# Predicted effects of sequential substitutions in a 63-residue minibinder against an Xcc1710-like domain-containing protein

The target was an Xcc1710-like domain-containing protein from Alphaproteobacteria; the sequence shown may be a single domain of it.

Target sequence: MTQRRPRVWKSSRPRKRPDPLEFKEVTSQQETAISSYGDGGFRIGEQRSKGSILITPKGYYPWDAVEMASATLDNLKLIMDQSADIDILLVGTGDNMRPLNKPLRTSLEAAGIAVDIMATGAAARTYNILLAEGRKVAAALIAID

Starting binder sequence: MRLRRKFTRKQERQFIKMIIRLAKKYDRSLPGKNKWDEDLKEFDAEFRKKFRREIRDFERAFR

Structure prediction before any mutation:
Amino acid sequence: MTQRRPRVWKSSRPRKRPDPLEFKEVTSQQETAISSYGDGGFRIGEQRSKGSILITPKGYYPWDAVEMASATLDNLKLIMDQSADIDILLVGTGDNMRPLNKPLRTSLEAAGIAVDIMATGAAARTYNILLAEGRKVAAALIAID
Amino acid sequence: MRLRRKFTRKQERQFIKMIIRLAKKYDRSLPGKNKWDEDLKEFDAEFRKKFRREIRDFERAFR
């Protein structure tokens, strides 16, 4: 039986550690091209990012969604916050096509962000094409093995 | 750098949709996903080579 975490429990906060998955700000969106995917992560340029990823014109960020059911407006807030700079969001749903819940899709579209959904590999390849065409594209990609 | 007419917002969406449809079509035509999983730069280059005409024809349709 797992013990409830007390509000004042002292030992749980890490002091400081480098986090290679912190927000990576870029000077140009072309720096966010995806070099590879698989093994539970992505390579952006020369950087390896473990886990699911959000990519916007300003950089890339860890995404705490491990599957499509975990996607929420809250964990896509960085996409919503940059909506003025995003014409299309590509959602990579993992190994197989999976739906995006309708209220979430509706919220994204109401912010002026077109949404397209595909398996993660196709999303990564399509993202790179739109990026190279100079389009205002973002990606939310569920990691795959 | 290419000079071309400014896309309206509707034309921008149509262009993006065309690119997505072509990318999905090309992706389905490739043998096994392992061929391109590690070399996304080659995928982009080959996509552009194969669909150069379709991209140009879209731009001409604005005339």
């Amino acid at each position: 039986m797992t013990q409830r975490r007390p509000r004042v429990w002292k030992s749980s906060r890490p002091r400081k550690r480098p986090d290679p998955l912190e927000f990576k700000e870029v000077t140009s969106q072309q720096e966010t091209a995806i070099s590879s995917y698989g093994d539970g992560g992505f390579r952006i340029g020369e950087q390896r990012s473990k886990g699911s990823i959000l990519i916007t014109p300003k950089g890339y960020y860890p995404w705490d969604a491990v599957e499509m059911a975990s996607a929420t407006l809250d964990n896509l807030k960085l996409i919503m916050d940059q909506s003025a700079d995003i014409d299309i969001l590509l959602v990579g749903t993992g190994d197989n096509m999976r739906p995006l819940n309708k209220p979430l899709r509706t919220s994204l579209e109401a912010a002026g962000i077109a949404v397209d959904i595909m398996a993660t590999g196709a999303a990564a390849r399509t993202y790179n094409i739109l990026l190279a065409e100079g389009r205002k594209v973002a990606a939310a990609l569920i990691a795959i093995d | 750098m290419r000079l071309r007419r400014k896309f309206t917002r509707k034309q921008e969406r149509q262009f993006i949709k065309m690119i997505i449809r072509l990318a999905k079509k090309y992706d389905r035509s490739l043998p096994g996903k392992n061929k391109w999983d590690e070399d996304l730069k080659e995928f982009d280059a080959e996509f552009r080579k194969k669909f150069r005409r379709e991209i140009r024809d879209f731009e001409r349709a604005f005339r």

The structures and the binding outcomes below were all computed from predicted models, and none was measured in an experiment.

1. The first candidate carried F to I at position 47, in the second helix of the binder. In the starting design, which served as the first running best, F47 lay against the target's I129. With F to I at position 47 in place, the binder was predicted to underperform the running best, so the starting design was retained. I47 still touched I129, but nearby binder residues I20 and F43 lost their contacts with the target's L130 and I129, respectively. The smaller, non-aromatic side chain probably filled this nonpolar site less well.

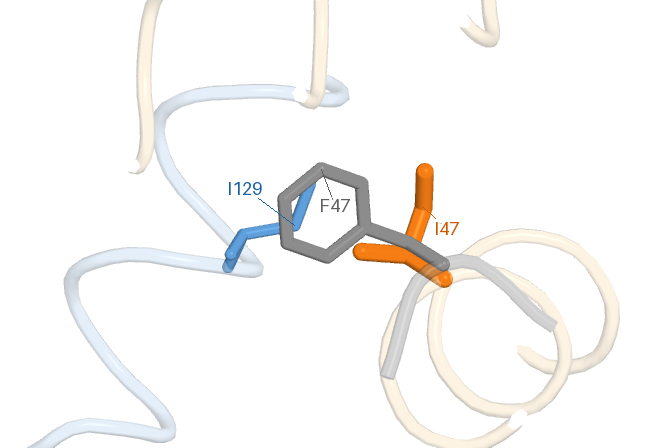
Close-up of F to I at position 47 near target residue I129, with the old side chain in gray, the new one in orange and the target in blue. These views use one predicted model apiece and draw its polar contacts as dashes; the text goes by what most predictions agree on, which may be fewer bonds.

2. The next candidate carried F to E at position 15, in the first helix. F15 had rested against the target's E133 and R135. The predicted binding outlook for F to E at position 15 was negative, and the running best did not change. E15 formed a salt bridge with target R135, and binder R9 gained one with target D87. The likely cost was a negative charge introduced close to the target's own E133, along with the loss of a nonpolar side chain.

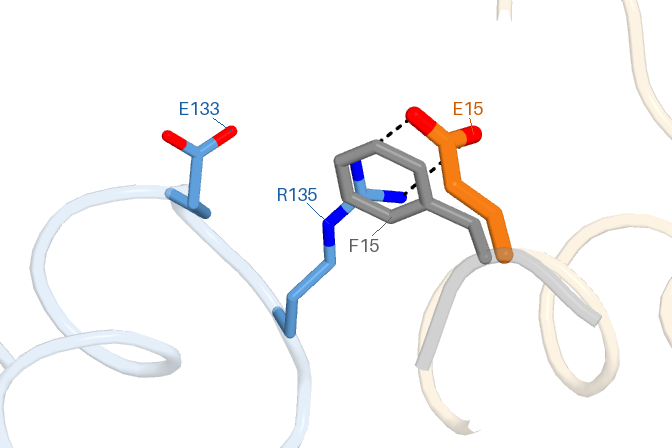
Close-up of F to E at position 15, with target residues E133 and R135.

3. This candidate carried D to T at position 44, in the second helix. D44 had made only slight contact with the target's N128, I129 and A132. For the binder carrying D to T at position 44, association with the target was predicted to be favored over the running best, and the substitution was carried forward. T44 made equally slight contacts. Elsewhere, the backbone of L40 gained a hydrogen bond with the backbone of target S35, while binder D37 lost its salt bridge with target R125. The contacts do not settle the cause, though removing a charge beside the nonpolar I129 and A132 may have helped.

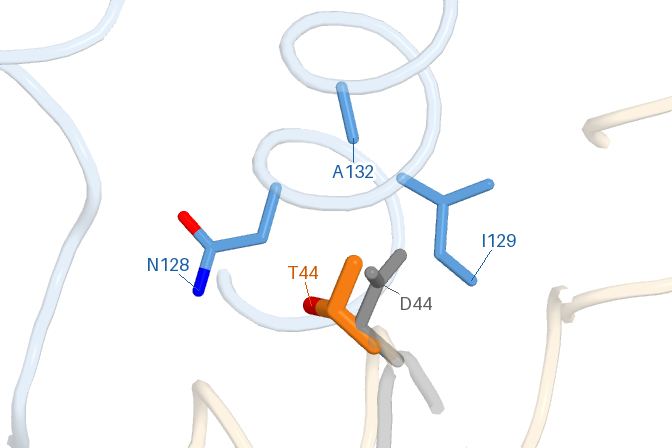
Close-up of D to T at position 44, with target residues N128, I129 and A132.

4. Three substitutions were combined on the D44T design: F to Y at position 15, F to L at position 43 and F to Y at position 47. F15 had contacted target E133 and R135, F43 had contacted R125 and I129, and F47 had contacted I129. The prediction flagged a loss of affinity for the trio, and the running best stood. Y15 gained a hydrogen bond to E133 and Y47 kept I129, but L43 retained only R125. The shorter leucine may have left I129 less well covered, although the three effects cannot be separated.

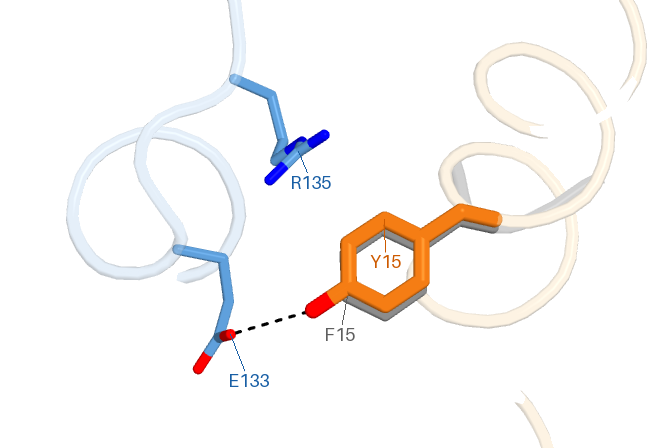
Close-up of F to Y at position 15, with target residues E133 and R135.

5. This candidate paired N to A at position 34, in the loop between the helices, with R to F at position 48, in the second helix. N34 had only grazed the target's Y37 and R125, while R48 had touched A132 and formed a salt bridge with E133. The pair was predicted to raise affinity, and both substitutions joined the running best. The backbone of A34 now formed hydrogen bonds to Y37 and R125, and F48 lay against I129, A132 and E133. Added nonpolar contact from F48 may have outweighed the lost salt bridge, but the pair was not tested separately.

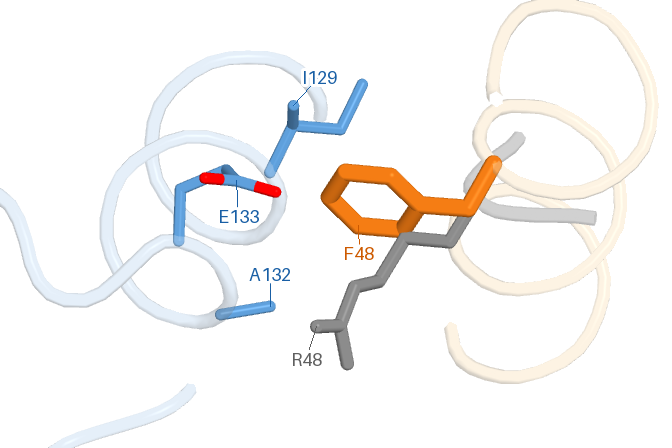
Close-up of R to F at position 48, with target residues I129, A132 and E133.

6. Here K to N at position 24, in the first helix, was combined with T to Q at position 44. K24 had formed a salt bridge with target D116 and rested on M118, whereas T44 had made only light contacts. With both changes, binding to the target was predicted to get worse, and neither was kept. N24 merely grazed M118 and T126, and Q44 settled against N128. Loss of the positive charge facing D116 is a plausible cause, though the contribution of Q44 is unresolved.

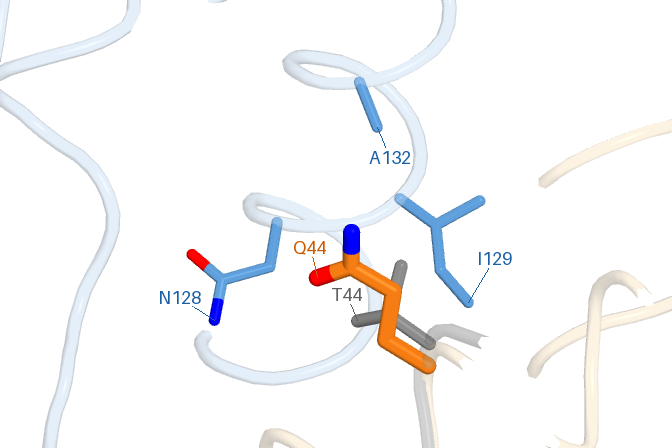
Close-up of T to Q at position 44, with target residues N128, I129 and A132.

7. This candidate combined F to Y at position 7, in the N-terminal loop, with I to L at position 19 and K to D at position 24, both in the first helix. F7 had lightly met target R135, I19 had contacted L130, and K24 had engaged D116 and M118. With the three substitutions in place, the binder was predicted to underperform the running best, which was left as it was. Y7 behaved much like F7, and L19 held L130 and added E133, but D24 had no steady target contact. Repulsion between D24 and the target's D116 is a likely contributor.

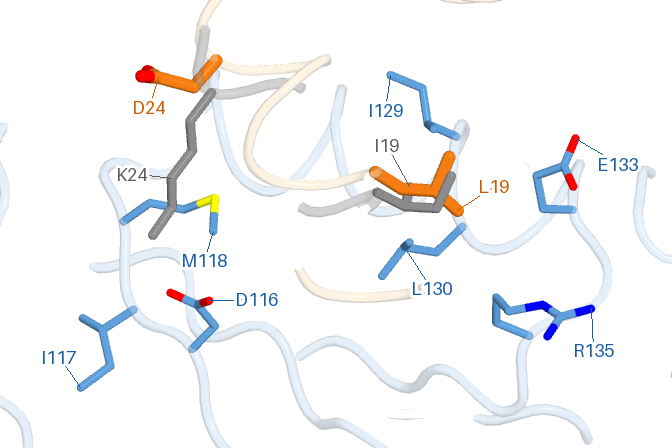
Close-up of I to L at position 19 and K to D at position 24, with target residues including D116, M118, L130 and E133.

8. A single substitution, I to R at position 16 in the first helix, was tested next. I16 had contacted the target's I88 and R135. The predicted binding outlook was negative, and I16 was retained. R16 kept I88 and gained a salt bridge with D116, but the binder shifted on the target. I20 lost I88 and L130, and A23 lost T126, while F7 and I19 gained contacts with R135 and I129. A large, charged side chain probably fitted poorly at this largely nonpolar position.

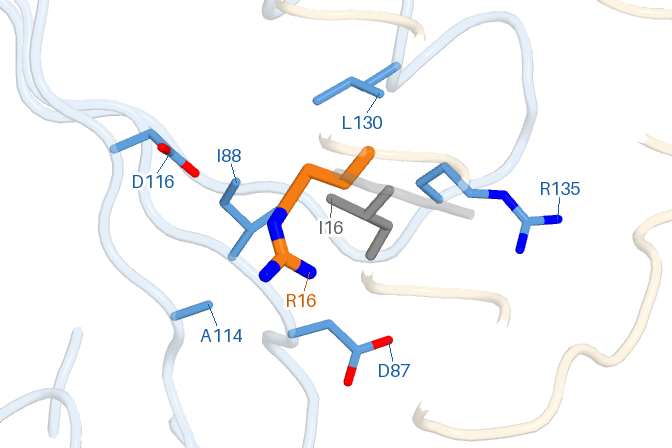
Close-up of I to R at position 16, with target residues including I88, D116, L130 and R135.

9. The following candidate carried F to Y at position 15, A to K at position 23 and F to H at position 47. In the running best, F15 contacted target E133 and R135, A23 sat against T126 in the first helix, and F47 covered I129. For the binder carrying all three, association with the target was predicted to be strongly disfavored relative to the running best. The model gave no reliable placement of the binder, so new contacts cannot be assigned. Replacing small A23 with a long, charged lysine may have contributed, but the combination does not isolate it.

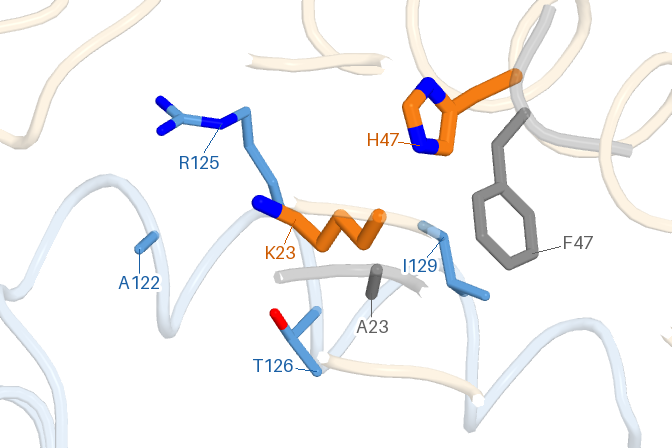
Close-up of A to K at position 23 and F to H at position 47, with target residues A122, R125, T126 and I129.

10. This candidate carried F to Y at position 7, L to A at position 40 and F to A at position 43, the latter two in the second helix. F7 had only brushed R135; L40 had spanned the target's I34, S35, S36, Y37 and R125; F43 had covered R125 and I129. The prediction flagged a large loss of affinity. Y7 made firmer contact with R135, but A40 kept only Y37 and a backbone-to-backbone hydrogen bond with S35, and A43 kept only R125. Removing two bulky nonpolar side chains together is the likeliest cause.

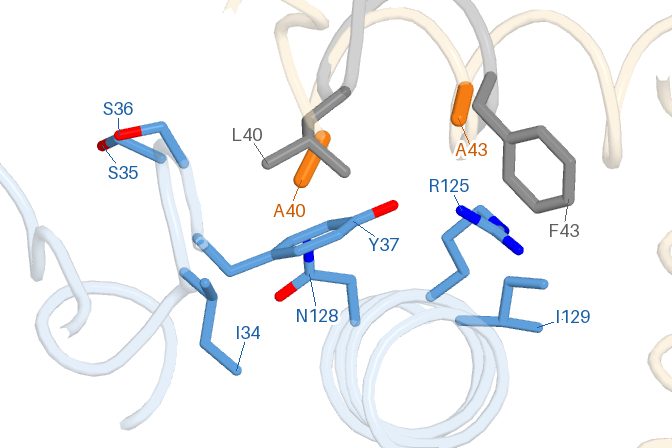
Close-up of L to A at position 40 and F to A at position 43, with target residues including S35, Y37, R125 and I129.

11. D to N at position 37, at the start of the second helix, was examined alone. D37 had formed a backbone-to-backbone hydrogen bond with target S35. The substitution was predicted to keep affinity about unchanged, and D37 stayed in the running best. N37 made its backbone hydrogen bond with Y37 instead and touched that residue, while neighboring W36 gained backbone hydrogen bonds to Y37 and R125. Because the original contact came from the backbone, the identity of the side chain may matter little here.

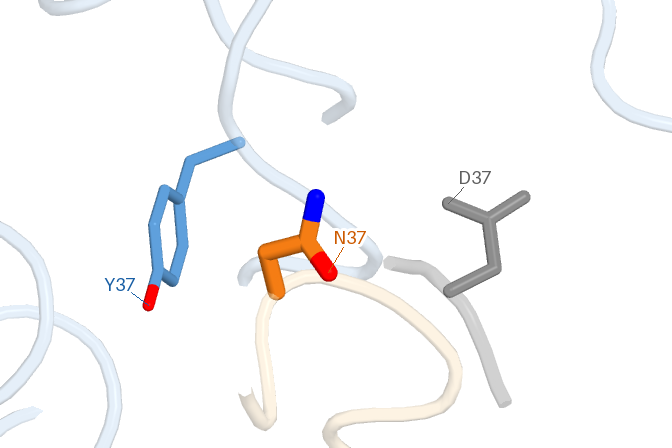
Close-up of D to N at position 37, with target residue Y37 and the old binder laid onto the new pose.

12. Two second-helix substitutions were then combined, F to R at position 43 and F to I at position 47. F43 had contacted target R125 and I129, and F47 had contacted I129. With both in place, binding to the target was predicted to get much worse. The binder shifted; R43 touched only R125, while I47 reached R125 and I129. T44 gained a hydrogen bond to N128, but I20 lost L130. Placing an arginine beside the target's R125 probably added repulsion, though I47 may also have contributed.

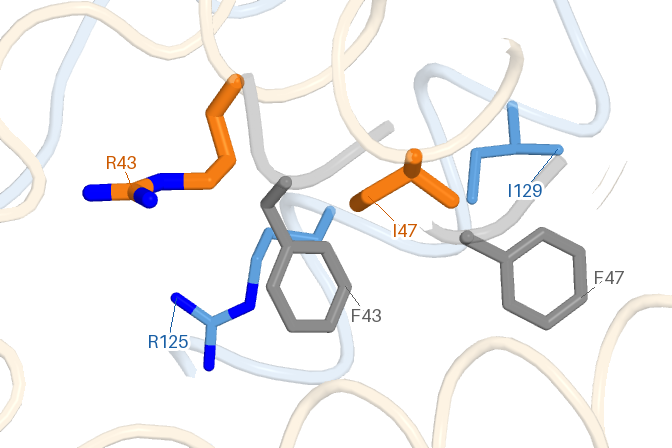
Close-up of F to R at position 43 and F to I at position 47, with target residues R125 and I129.

13. This candidate joined I to L at position 19 with A to V at position 23, both in the first helix. I19 had contacted the target's L130, and A23 had contacted T126. With the pair in place, the binder was predicted roughly to match the running best, and neither change was adopted. L19 added E133 and V23 added I129, but I20 lost I88 and K24 lost M118. These gains and losses may have offset one another, as all the side chains exchanged were nonpolar.

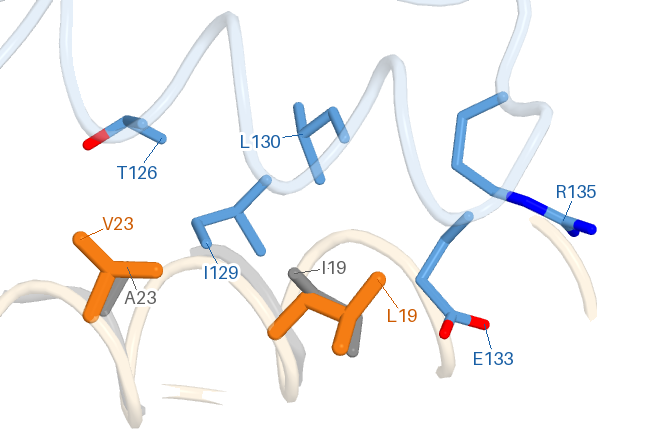
Close-up of I to L at position 19 and A to V at position 23, with target residues including T126, I129, L130 and E133.

14. L to S at position 40 was tested alone. L40 had lain across the target's I34, S35, S36, Y37 and R125. The predicted binding outlook was negative, and L40 was kept. The S40 side chain formed hydrogen bonds to the backbone of I34 and to N128, yet the broad contact made by leucine was gone. The new polar interactions probably did not repay that lost nonpolar surface.

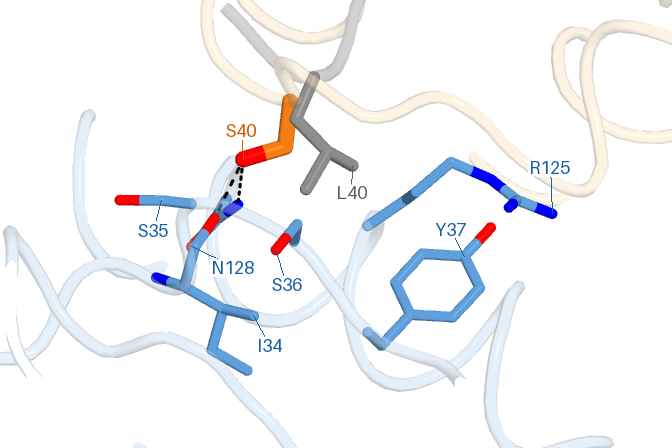
Close-up of L to S at position 40, with target residues including I34, S35, Y37 and N128.

15. This candidate carried I to N at position 16, K to W at position 35 in the interhelical loop, and L to N at position 40. I16 had contacted target I88 and R135, K35 had met Y37 partly through a backbone-to-backbone hydrogen bond, and L40 had covered the stretch from I34 to Y37 as well as R125. For the binder carrying all three, association with the target was predicted to be strongly disfavored relative to the running best. The binder shifted: N16 formed a hydrogen bond to R135, W35 lost steady contact and N40 only grazed S35. Replacing two nonpolar anchors with polar side chains probably weakened the interface, but W35 cannot be excluded.

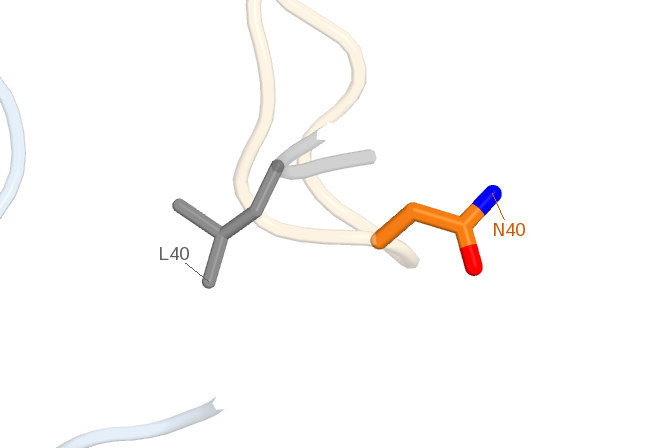
Close-up of L to N at position 40, with the old binder laid onto the new pose and no target residue near enough to be drawn.

16. Three substitutions were combined here: F to L at position 15, W to N at position 36 in the loop, and D to A at position 37. F15 had contacted target E133 and R135, W36 had lightly touched S35 and S36, and D37 had held S35 through its backbone. The prediction flagged a gain in affinity, and all three were carried forward. L15 kept R135, N36 made the same light contacts, and A37 preserved the backbone hydrogen bond. I19 gained E133, while E12 no longer rested against R135. The retained contacts suggest why the changes were tolerated, but do not explain the gain or show which substitution produced it.

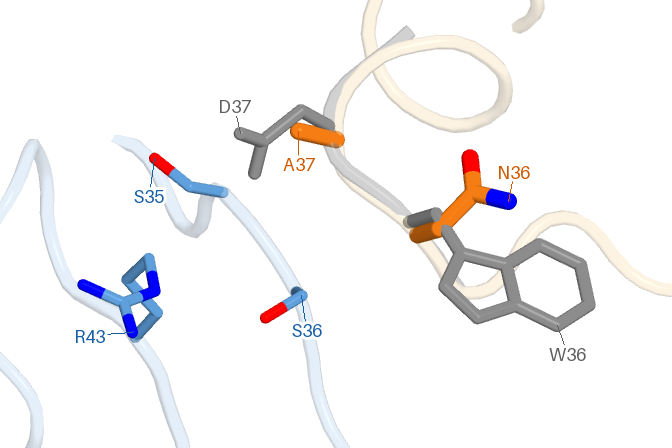
Close-up of W to N at position 36 and D to A at position 37, with target residues S35, S36 and R43.

17. This candidate carried L to K at position 3, in the N-terminal loop, and Y to F at position 26, in the first helix. Neither original residue had steady contact with the target. The pair was predicted to keep affinity about unchanged, and the running best was not altered. K3 and F26 likewise made no steady contact, although A23 lost T126. Their distance from the interface is the likely reason for the small effect.

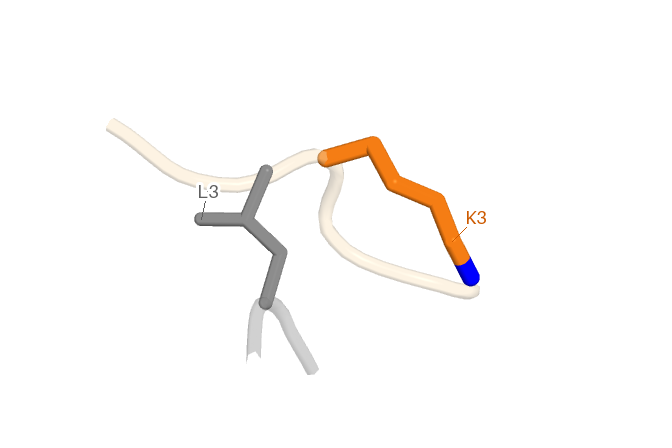
Close-up of L to K at position 3, with the old binder laid onto the new pose and no target residue near enough to be drawn.

The overall best was therefore the candidate from paragraph 16, which carries F15L, N34A, W36N, D37A, D44T and R48F relative to the start. It was predicted to bind far better than the starting design, with a confidently modelled interface.

Final binder sequence: MRLRRKFTRKQERQLIKMIIRLAKKYDRSLPGKAKNAEDLKEFTAEFFKKFRREIRDFERAFR

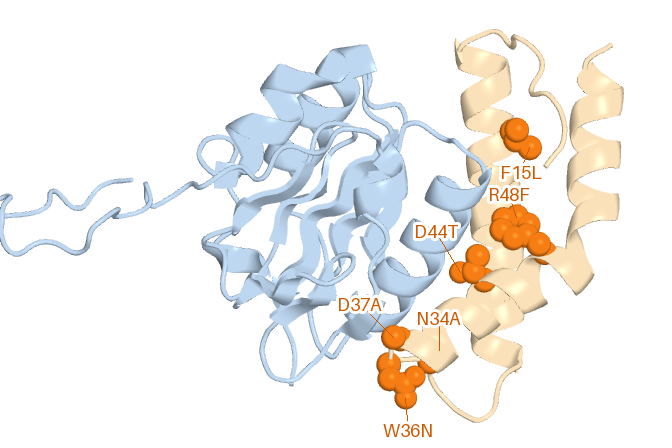
The whole final complex, with the target in pale blue, the binder in pale orange and the side chains that differ from the start shown as orange spheres.

The predictions favor a binder that covers this target's nonpolar patches with well-sized nonpolar side chains and places charge only where the target offers its opposite. On the second helix, L40 covers I34 to Y37 and R125; serine alone was unfavorable there, and alanine and asparagine appeared only in poor combinations. F43 and F47 both cover I129. Isoleucine alone was unfavorable at position 47, while every replacement at position 43 came in an unfavorable combination. F48 extends this surface, although its benefit was seen only alongside N34A.

On the first helix, position 16 favors isoleucine over arginine, and position 19 appears to accept isoleucine or leucine. Position 15 disfavors glutamate near E133, while leucine was accepted within an improved trio. K24 suits the acidic D116, with the caveat that both its replacements were tested in combinations. Near the interhelical loop, backbone hydrogen bonds from positions 34, 35 and 37 meet the target's Y37, R125 and S35, which may leave the side chain at position 37 freer to vary. Threonine is favored over aspartate at position 44.

The features to avoid are polar replacements at the nonpolar anchors, positive charge beside R125, negative charge beside D116 or E133, and the assumption that a new hydrogen bond or salt bridge will compensate for lost nonpolar contact.